Designing a minibinder against pyridoxamine 5'-phosphate oxidase

The target is a protein from Actinomycetota annotated as pyridoxamine 5'-phosphate oxidase, and the sequence here may be just one domain of it. The site is a patch of strands edged by loops and short helical stretches, with both hydrophobic and charged side chains.

Target sequence: MARWSEFAEVEPRLAQVVHQLLYQYGPGLAYLATVRPDGGPRVHPVSPVINNGGLYCFIIDSPKRGDLERDGRYALHAFPPENSDDEAYLSGRAARVTNSLVITRLASEMRAEPRVDWRLYEFSVEVAMAVRRGSAPTSAESDDPRARRVWRERGIPVRG

Starting binder, 80 residues: MLPFARYLNKKQYNEILKEYEKLDEADQVSFFLVFEQFSDKIIDLADEGKLTEEKYEKLRKEMYKELKKELKRFLERQKQ

The predicted pose of the binder on its target:
């Protein structure tokens, strides 16, 4: 399972675009998809955090948290930009962070609100995709396959 | 537009946005944790077919009041 930093090392330009689109409104913002007990989808806005080599989210006490505890499959899609058709997408598996040192350091750095009942989850990256339009077509990276980039972690089965 | 805009009228949104923009990134994340408590509840009720107009308006009004209150608290803690 690739941590954010491992993904970014292999695909630095794609990771940079995904990061920019997640953070386009200041903090990270995305829609998070989770899997209900009946297998159906659930989608909610969340504020992901890229920090210390990991992709994290403080997940509030809610049905989507129960989804992740039972079935870690997730997808994240960046909020749409106001002035472009750019898109960013991630999928993989979420796991609750249980290392108290990691939790304390990240919560302190982000001043995570203690009056909100959150748990910290780390999201592995198995698939990443971005679409960037309006980039100047002045380099080899500007061809249409490079305007839309998809990465999959090696050896991870592609489902459906 | 930021995700809380859909639950606020234009005056309320502009009022909240003005103060929200004074927060640093960490406090903006905490502000979203507060917002998500209301957003999740509204979305989950809608998804379960249990969101009435009365419940929606009640939750939306509670959200506005709580967001204003928490913005003031977050701004004060940045001064410390």
């Amino acid at each position: 399972m690739a941590r954010w930093s491992e993904f970014a090392e292999v695909e630095p330009r794609l990771a940079q675009v995904v990061h920019q689109l997640l953070y386009q409104y200041g903090p990270g913002l995305a829609y998070l998809a989770t899997v209900r007990p009946d297998g159906g989808p659930r989608v909610h806005p969340v504020s992901p955090v890229i920090n210390n080599g990991g992709l994290y989210c403080f997940i509030i006490d809610s049905p989507k948290r129960g989804d992740l505890e039972r079935d870690g499959r997730y997808a994240l899609h960046a909020f749409p930009p106001e002035n472009s058709d750019d898109e960013a997408y991630l999928s993989g598996r979420a796991a609750r962070v249980t290392n108290s040192l990691v939790i304390t350091r990240l919560a302190s750095e982000m001043r995570a609100e203690p009056r909100v009942d959150w748990r910290l989850y780390e999201f592995s990256v198995e698939v990443a995709m971005a679409v960037r339009r309006g980039s100047a077509p002045t380099s080899a990276e500007s061809d249409d396959p490079r305007a839309r980039r998809v990465w999959r972690e090696r050896g991870i089965p592609v489902r459906g | 537009m930021l995700p809380f805009a859909r639950y606020l009228n234009k005056k309320q949104y502009n009022e909240i946005l003005k103060e929200y923009e004074k927060l640093d990134e960490a406090d903006q994340v905490s502000f979203f944790l507060v917002f998500e408590q209301f957003s999740d509840k509204i979305i989950d009720l809608a998804d379960e077919g249990k969101l009435t107009e009365e419940k929606y308006e009640k939750l939306r009004k509670e959200m506005y009041k709580e967001l204003k209150k928490e913005l003031k608290r977050f701004l004060e803690r940045q001064k410390q």

All structures and binding effects here are predictions from modelled interfaces, not measurements.

The binder's third helix supplies most of the contacts, running from the target's Arg111 past Phe58 to Arg42 and His44. The N-terminus and helix 4 add more at the edges. Each mutant is built on the current lead and compared with it, beginning with the starting design.

For D44E, the computed result is much weaker binding. The binder's Asp44, on helix 3, forms a salt bridge with the target's Arg42, hydrogen bonds to its His44 and rests against its Pro63. Glutamate keeps the charge but is a methylene longer, which may be too much reach here. The mutant has no reliably modelled pose, so I can't say which contacts fail.

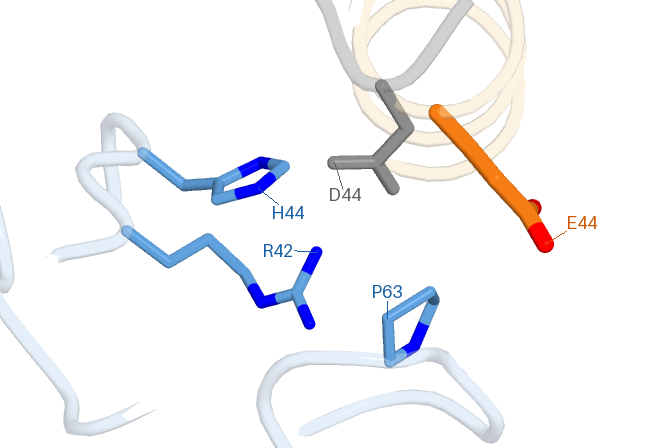
D44E beside the target's Arg42, His44 and Pro63, with the old side chain gray, the new one orange and target residues blue. In every panel, a dashed line is a polar contact in that particular model; some don't hold up in repeat predictions, and the text doesn't count them.

The thing to know about R73G is that it is predicted to weaken the interaction. The binder's Arg73, on helix 4, lies against the target's Arg115 despite their matching charges. Glycine makes no lasting contact, and the binder's Pro3 also loses touch with the target's Leu29. The lost packing, or glycine's tendency to loosen a helix, probably outweighs any relief from repulsion.

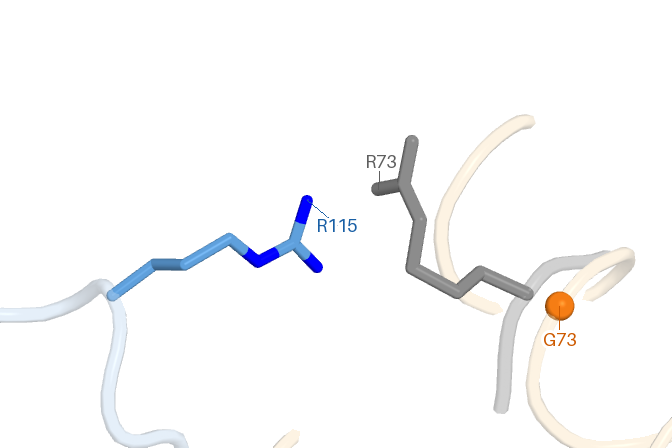
R73G shown with the target's Arg115.

Predicted binding after D44H deteriorates sharply. Histidine still touches the target's Pro63, but lacks aspartate's salt bridge to Arg42 and hydrogen bond to His44. Some new packing appears elsewhere without making up the difference. A mostly neutral ring is presumably a poor substitute for a compact acid next to an arginine.

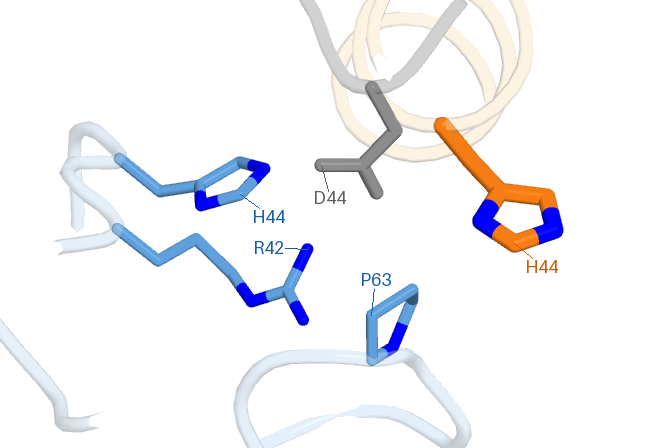
D44H among the target's Arg42, His44 and Pro63.

Evaluating E70I gives a predicted gain in binding. The binder's Glu70, on helix 4, pairs with the target's Arg115 but also sits near its negative Glu113. Isoleucine gives up the salt bridge, removes the repulsion and packs against Glu113. Elsewhere, the binder's Asp40 gains hydrogen bonds to the target's His44 and Ser62, while the binder's Glu36 loses one to the target's Ser47 backbone. My reading is that an uncharged side chain suits a spot flanked by opposite charges. This mutant becomes the current lead.

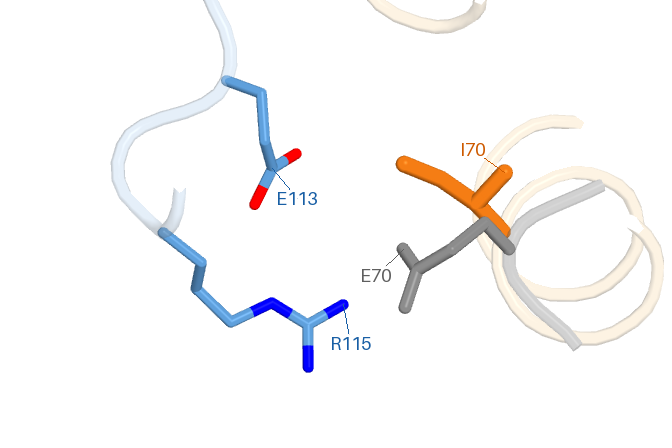
E70I next to the target's Glu113 and Arg115.

The modelled verdict on E25Q is that it makes little difference. The binder's Glu25, early in helix 3, leans on the target's Pro27. Glutamine instead touches neighbouring Gly26 and hydrogen bonds to its backbone. That looks like an even trade at a position where charge matters little, and the lead keeps its glutamate.

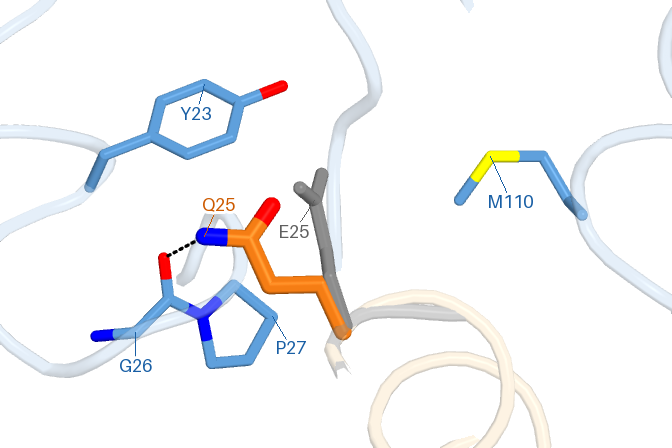
E25Q with the target's Tyr23, Gly26, Pro27 and Met110.

Compared with the current lead, F32M is predicted to preserve affinity. The binder's Phe32, on helix 3, covers the target's Pro27 and Leu29, whereas methionine keeps only Leu29. The hydrogen bond from the binder's Asp40 to the target's His44 also goes. A flexible hydrophobic chain apparently serves about as well as the ring, but offers no reason to switch.

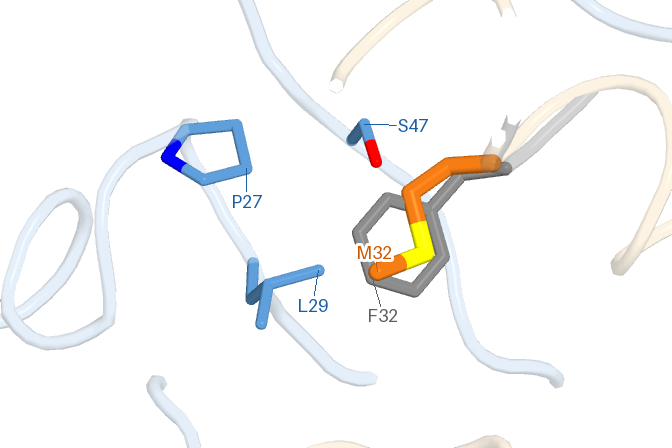
F32M near the target's Pro27, Leu29 and Ser47.

L33K computes as a far weaker binder. Leu33, midway along the binder's helix 3, nestles against the target's Phe58 and Val116. Lysine still touches Phe58 and hydrogen bonds to its backbone, but loses Val116. Nearby, the binder's Ser30 loses its hydrogen bond to the target's Glu113 backbone, and the binder's Gln37 comes off Val116. A long, charged side chain likely fits this hydrophobic spot badly and disturbs its neighbours.

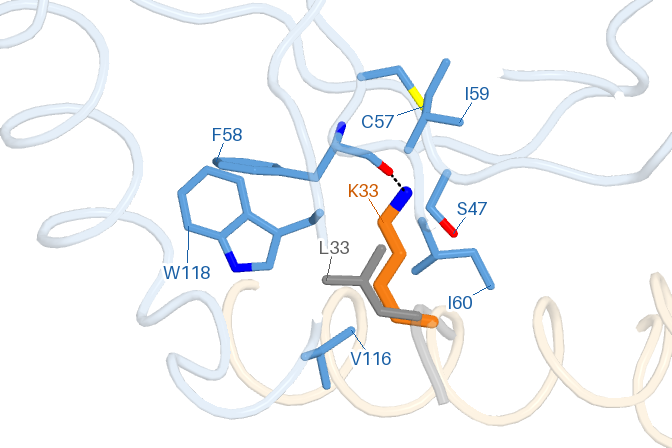
L33K surrounded by target residues including Phe58, Val116 and Trp118.

What D44Y does, in the prediction, is weaken the interaction. Like histidine, tyrosine keeps the contact with the target's Pro63 and forfeits those with Arg42 and His44. This time the binder's Asp47 picks up a salt bridge to Arg42, which may soften the loss. Neither ring nor the longer acid matches aspartate, suggesting that both size and charge matter.

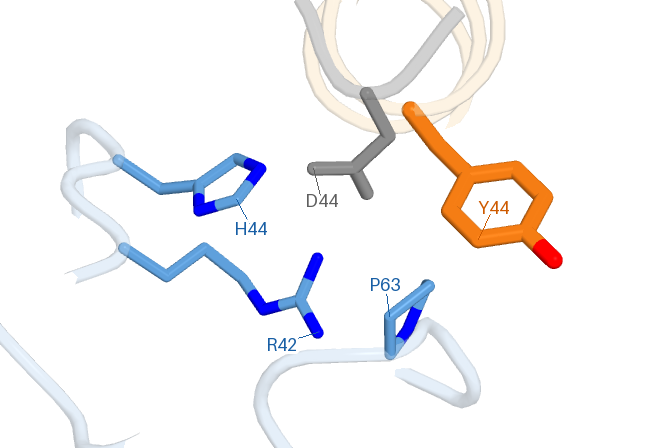
D44Y facing the target's Arg42, His44 and Pro63.

After D27S, modelled binding falls steeply. The binder's Asp27, near the start of helix 3, forms a salt bridge with the target's Arg111, while serine finds no consistent partner. New contacts appear elsewhere, but the binder's Leu33 leaves the target's Phe58 and Val116, and the Ser30 hydrogen bond to the target's Glu113 backbone disappears. I infer that the salt bridge helps seat this end of the helix.

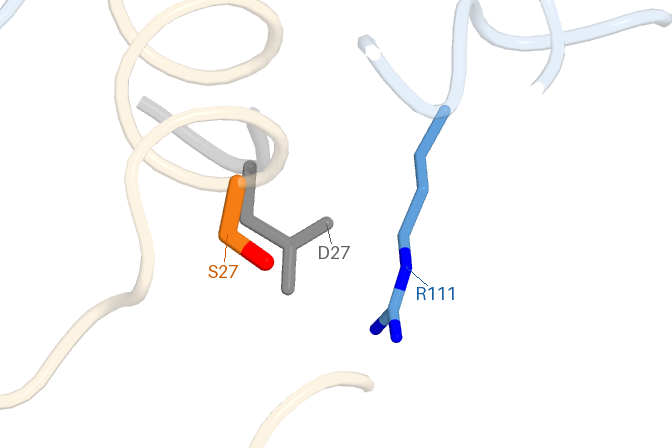
D27S opposite the target's Arg111.

On evaluation, F32Y neither helps nor hurts predicted binding. Tyrosine keeps phenylalanine's contacts with the target's Pro27 and Leu29 and also reaches Ser47. Further along, the binder's Asp40 loses its hydrogen bond to the target's His44, and the binder's Asp44 its salt bridge to Arg42. The contacts don't explain why that last loss is tolerated here. Phe32 stays.

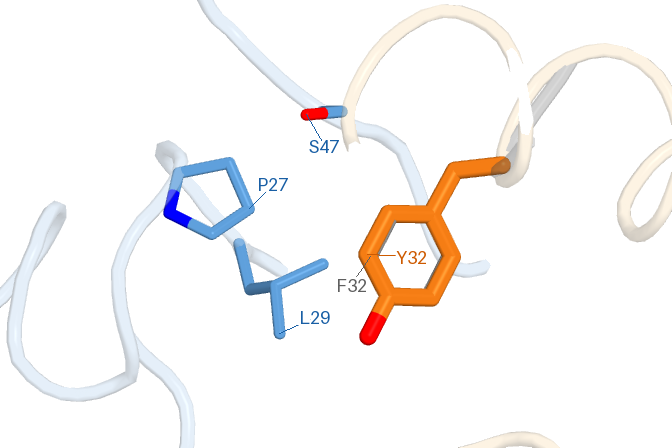
F32Y alongside the target's Pro27, Leu29 and Ser47.

For the L33Y mutant, the computed verdict is strongly detrimental. Tyrosine behaves much as lysine does, touching the target's Phe58 and bonding to its backbone while giving up Val116. The binder's Ser30 and Gln37 suffer the same losses too. Since an uncharged replacement also fares badly, the shared problem is probably a longer, polar-tipped side chain in a space that suits leucine.

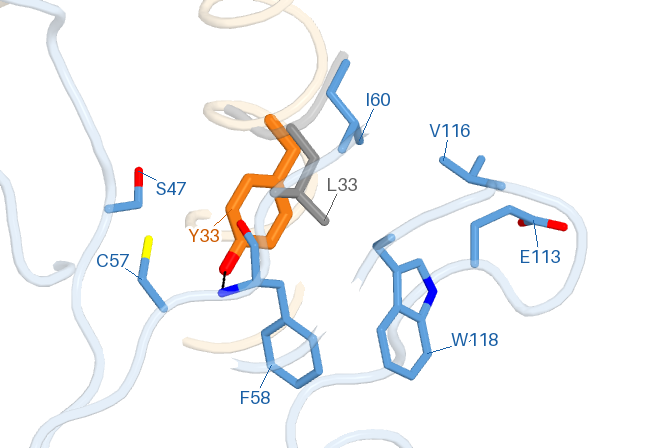
L33Y among target residues including Phe58, Glu113 and Val116.

D40E is predicted to reduce affinity greatly relative to the current lead. The binder's Asp40, on helix 3, hydrogen bonds to the target's His44 and Ser62, packs against both and Ile60, and pairs with Lys64. Glutamate retains the salt bridge and the His44 and Ile60 packing, but loses the hydrogen bonds and all contact with Ser62. The His44 bond also vanishes in harmless mutants, so I suspect the extra length and the lost fit against Ser62.

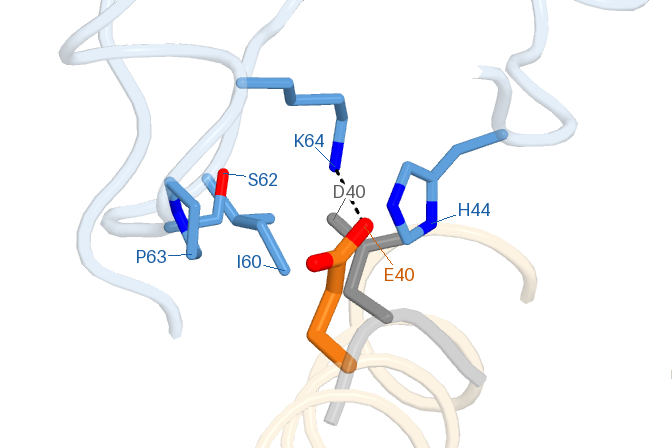
D40E with the target's His44, Ile60, Ser62, Pro63 and Lys64.

The calculation for F35V gives weaker binding. The binder's Phe35, on helix 3, only grazes the target's Pro45, and valine has no persistent contact. The binder's Asp40 loses its hydrogen bonds, and its Leu2 leaves the target's Tyr25. So little direct contact hardly explains the result; the ring may support the binder's own shape, and valine is also a poorer helix former.

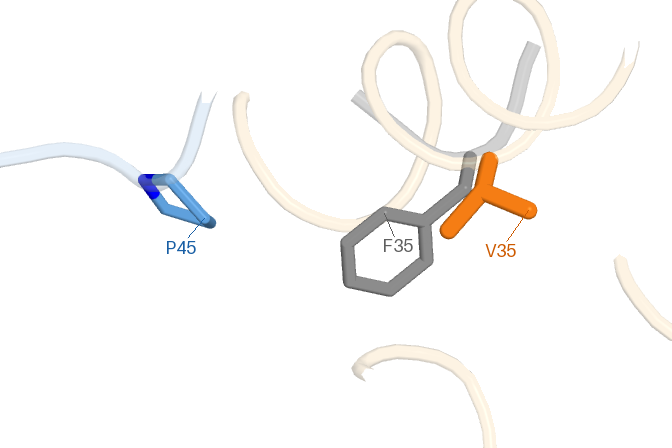
F35V near the target's Pro45.

The point about I70R is that it is expected to weaken the interaction severely. Arginine replaces isoleucine's packing on the target's Glu113 with a salt bridge, but brings a positive charge close to Arg115. The binder's Asp40 also loses the contacts it gained with E70I. This mirrors the original glutamate: either charge seems to attract one neighbour only to repel the other.

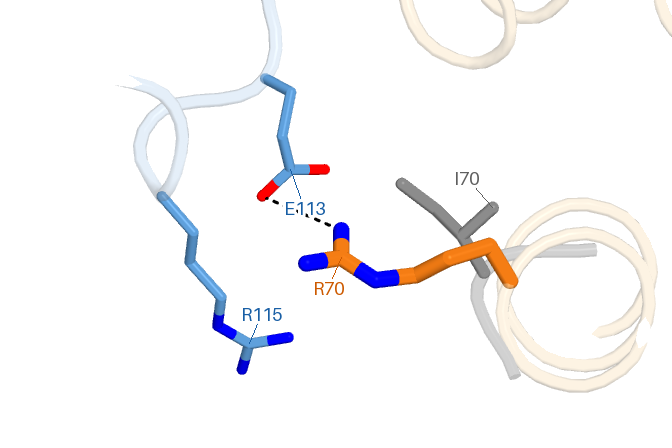
I70R by the target's Glu113 and Arg115.

With Y20F, predicted binding remains comparable. The binder's Tyr20, on helix 2, just brushes the target's Tyr25 and Pro27. Phenylalanine settles against Pro27, and the binder's Pro3 gains contact with the target's Pro45. The hydroxyl appears dispensable at this edge, and the lead is unchanged.

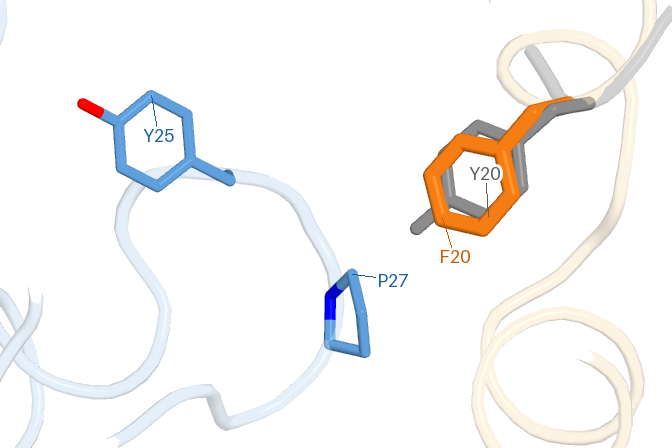
Y20F beside the target's Tyr25 and Pro27.

V29F, when evaluated, helps predicted binding. The binder's Val29, on helix 3, reaches only the target's Met110. Phenylalanine keeps that contact and extends to Ser47, Val49, Phe58 and Ala112, apparently filling a largely hydrophobic recess that valine leaves open. The binder's Leu33 gains contact with the target's Ala112, and the binder's Glu36 recovers its hydrogen bond to the Ser47 backbone, although the Asp40 bond to the target's His44 and the Arg73 packing on its Arg115 are lost. This mutant becomes the current lead.

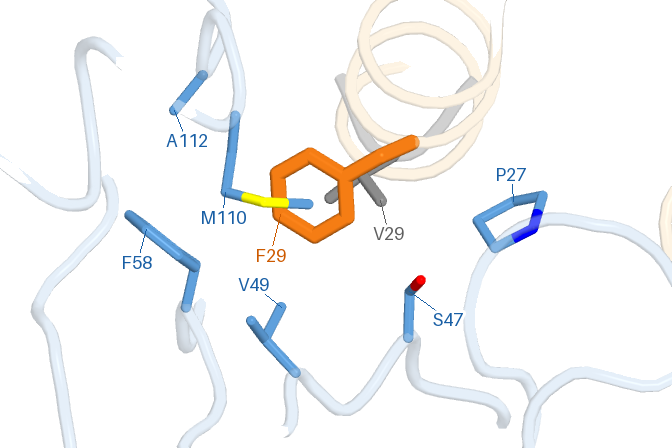
V29F amid the target's Pro27, Ser47, Val49, Phe58, Met110 and Ala112.

The best design overall carries E70I and V29F. It has a confidently modelled interface and is predicted to bind far better than the start.

Final sequence: MLPFARYLNKKQYNEILKEYEKLDEADQFSFFLVFEQFSDKIIDLADEGKLTEEKYEKLRKEMYKELKKILKRFLERQKQ

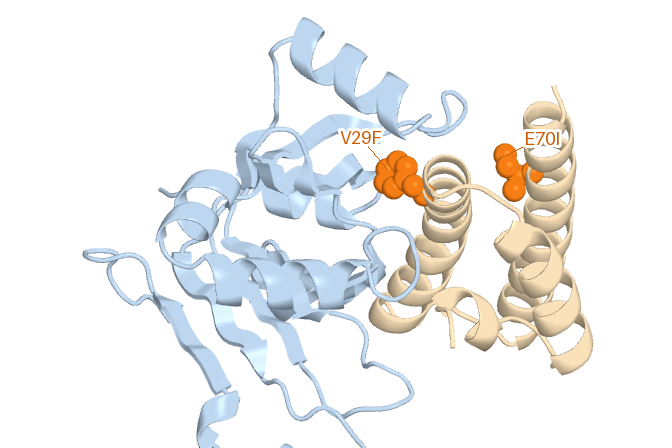
The final complex, with the target pale blue, the binder pale orange and the side chains changed from the start as orange spheres.

For this target, the predictions favor a binder helix with a hydrophobic centre and short acids on either side. The centre wants a large ring at binder position 29, reaching the target's Val49, Phe58 and Met110, and leucine at 33 against the target's Val116. The acids are Asp27 for the target's Arg111, Asp40 for its Ser62 and Lys64, and Asp44 for its Arg42 and His44. On helix 4, the predictions favor an uncharged, hydrophobic residue at 70 and arginine over glycine at 73. Binder positions 20, 25 and 32 tolerate the conservative swaps tried. The changes to avoid are lengthening the acids at 40 or 44, removing the charge at 27 or 44, putting long, polar-tipped side chains at 33, shrinking Phe35, and placing either charge at 70.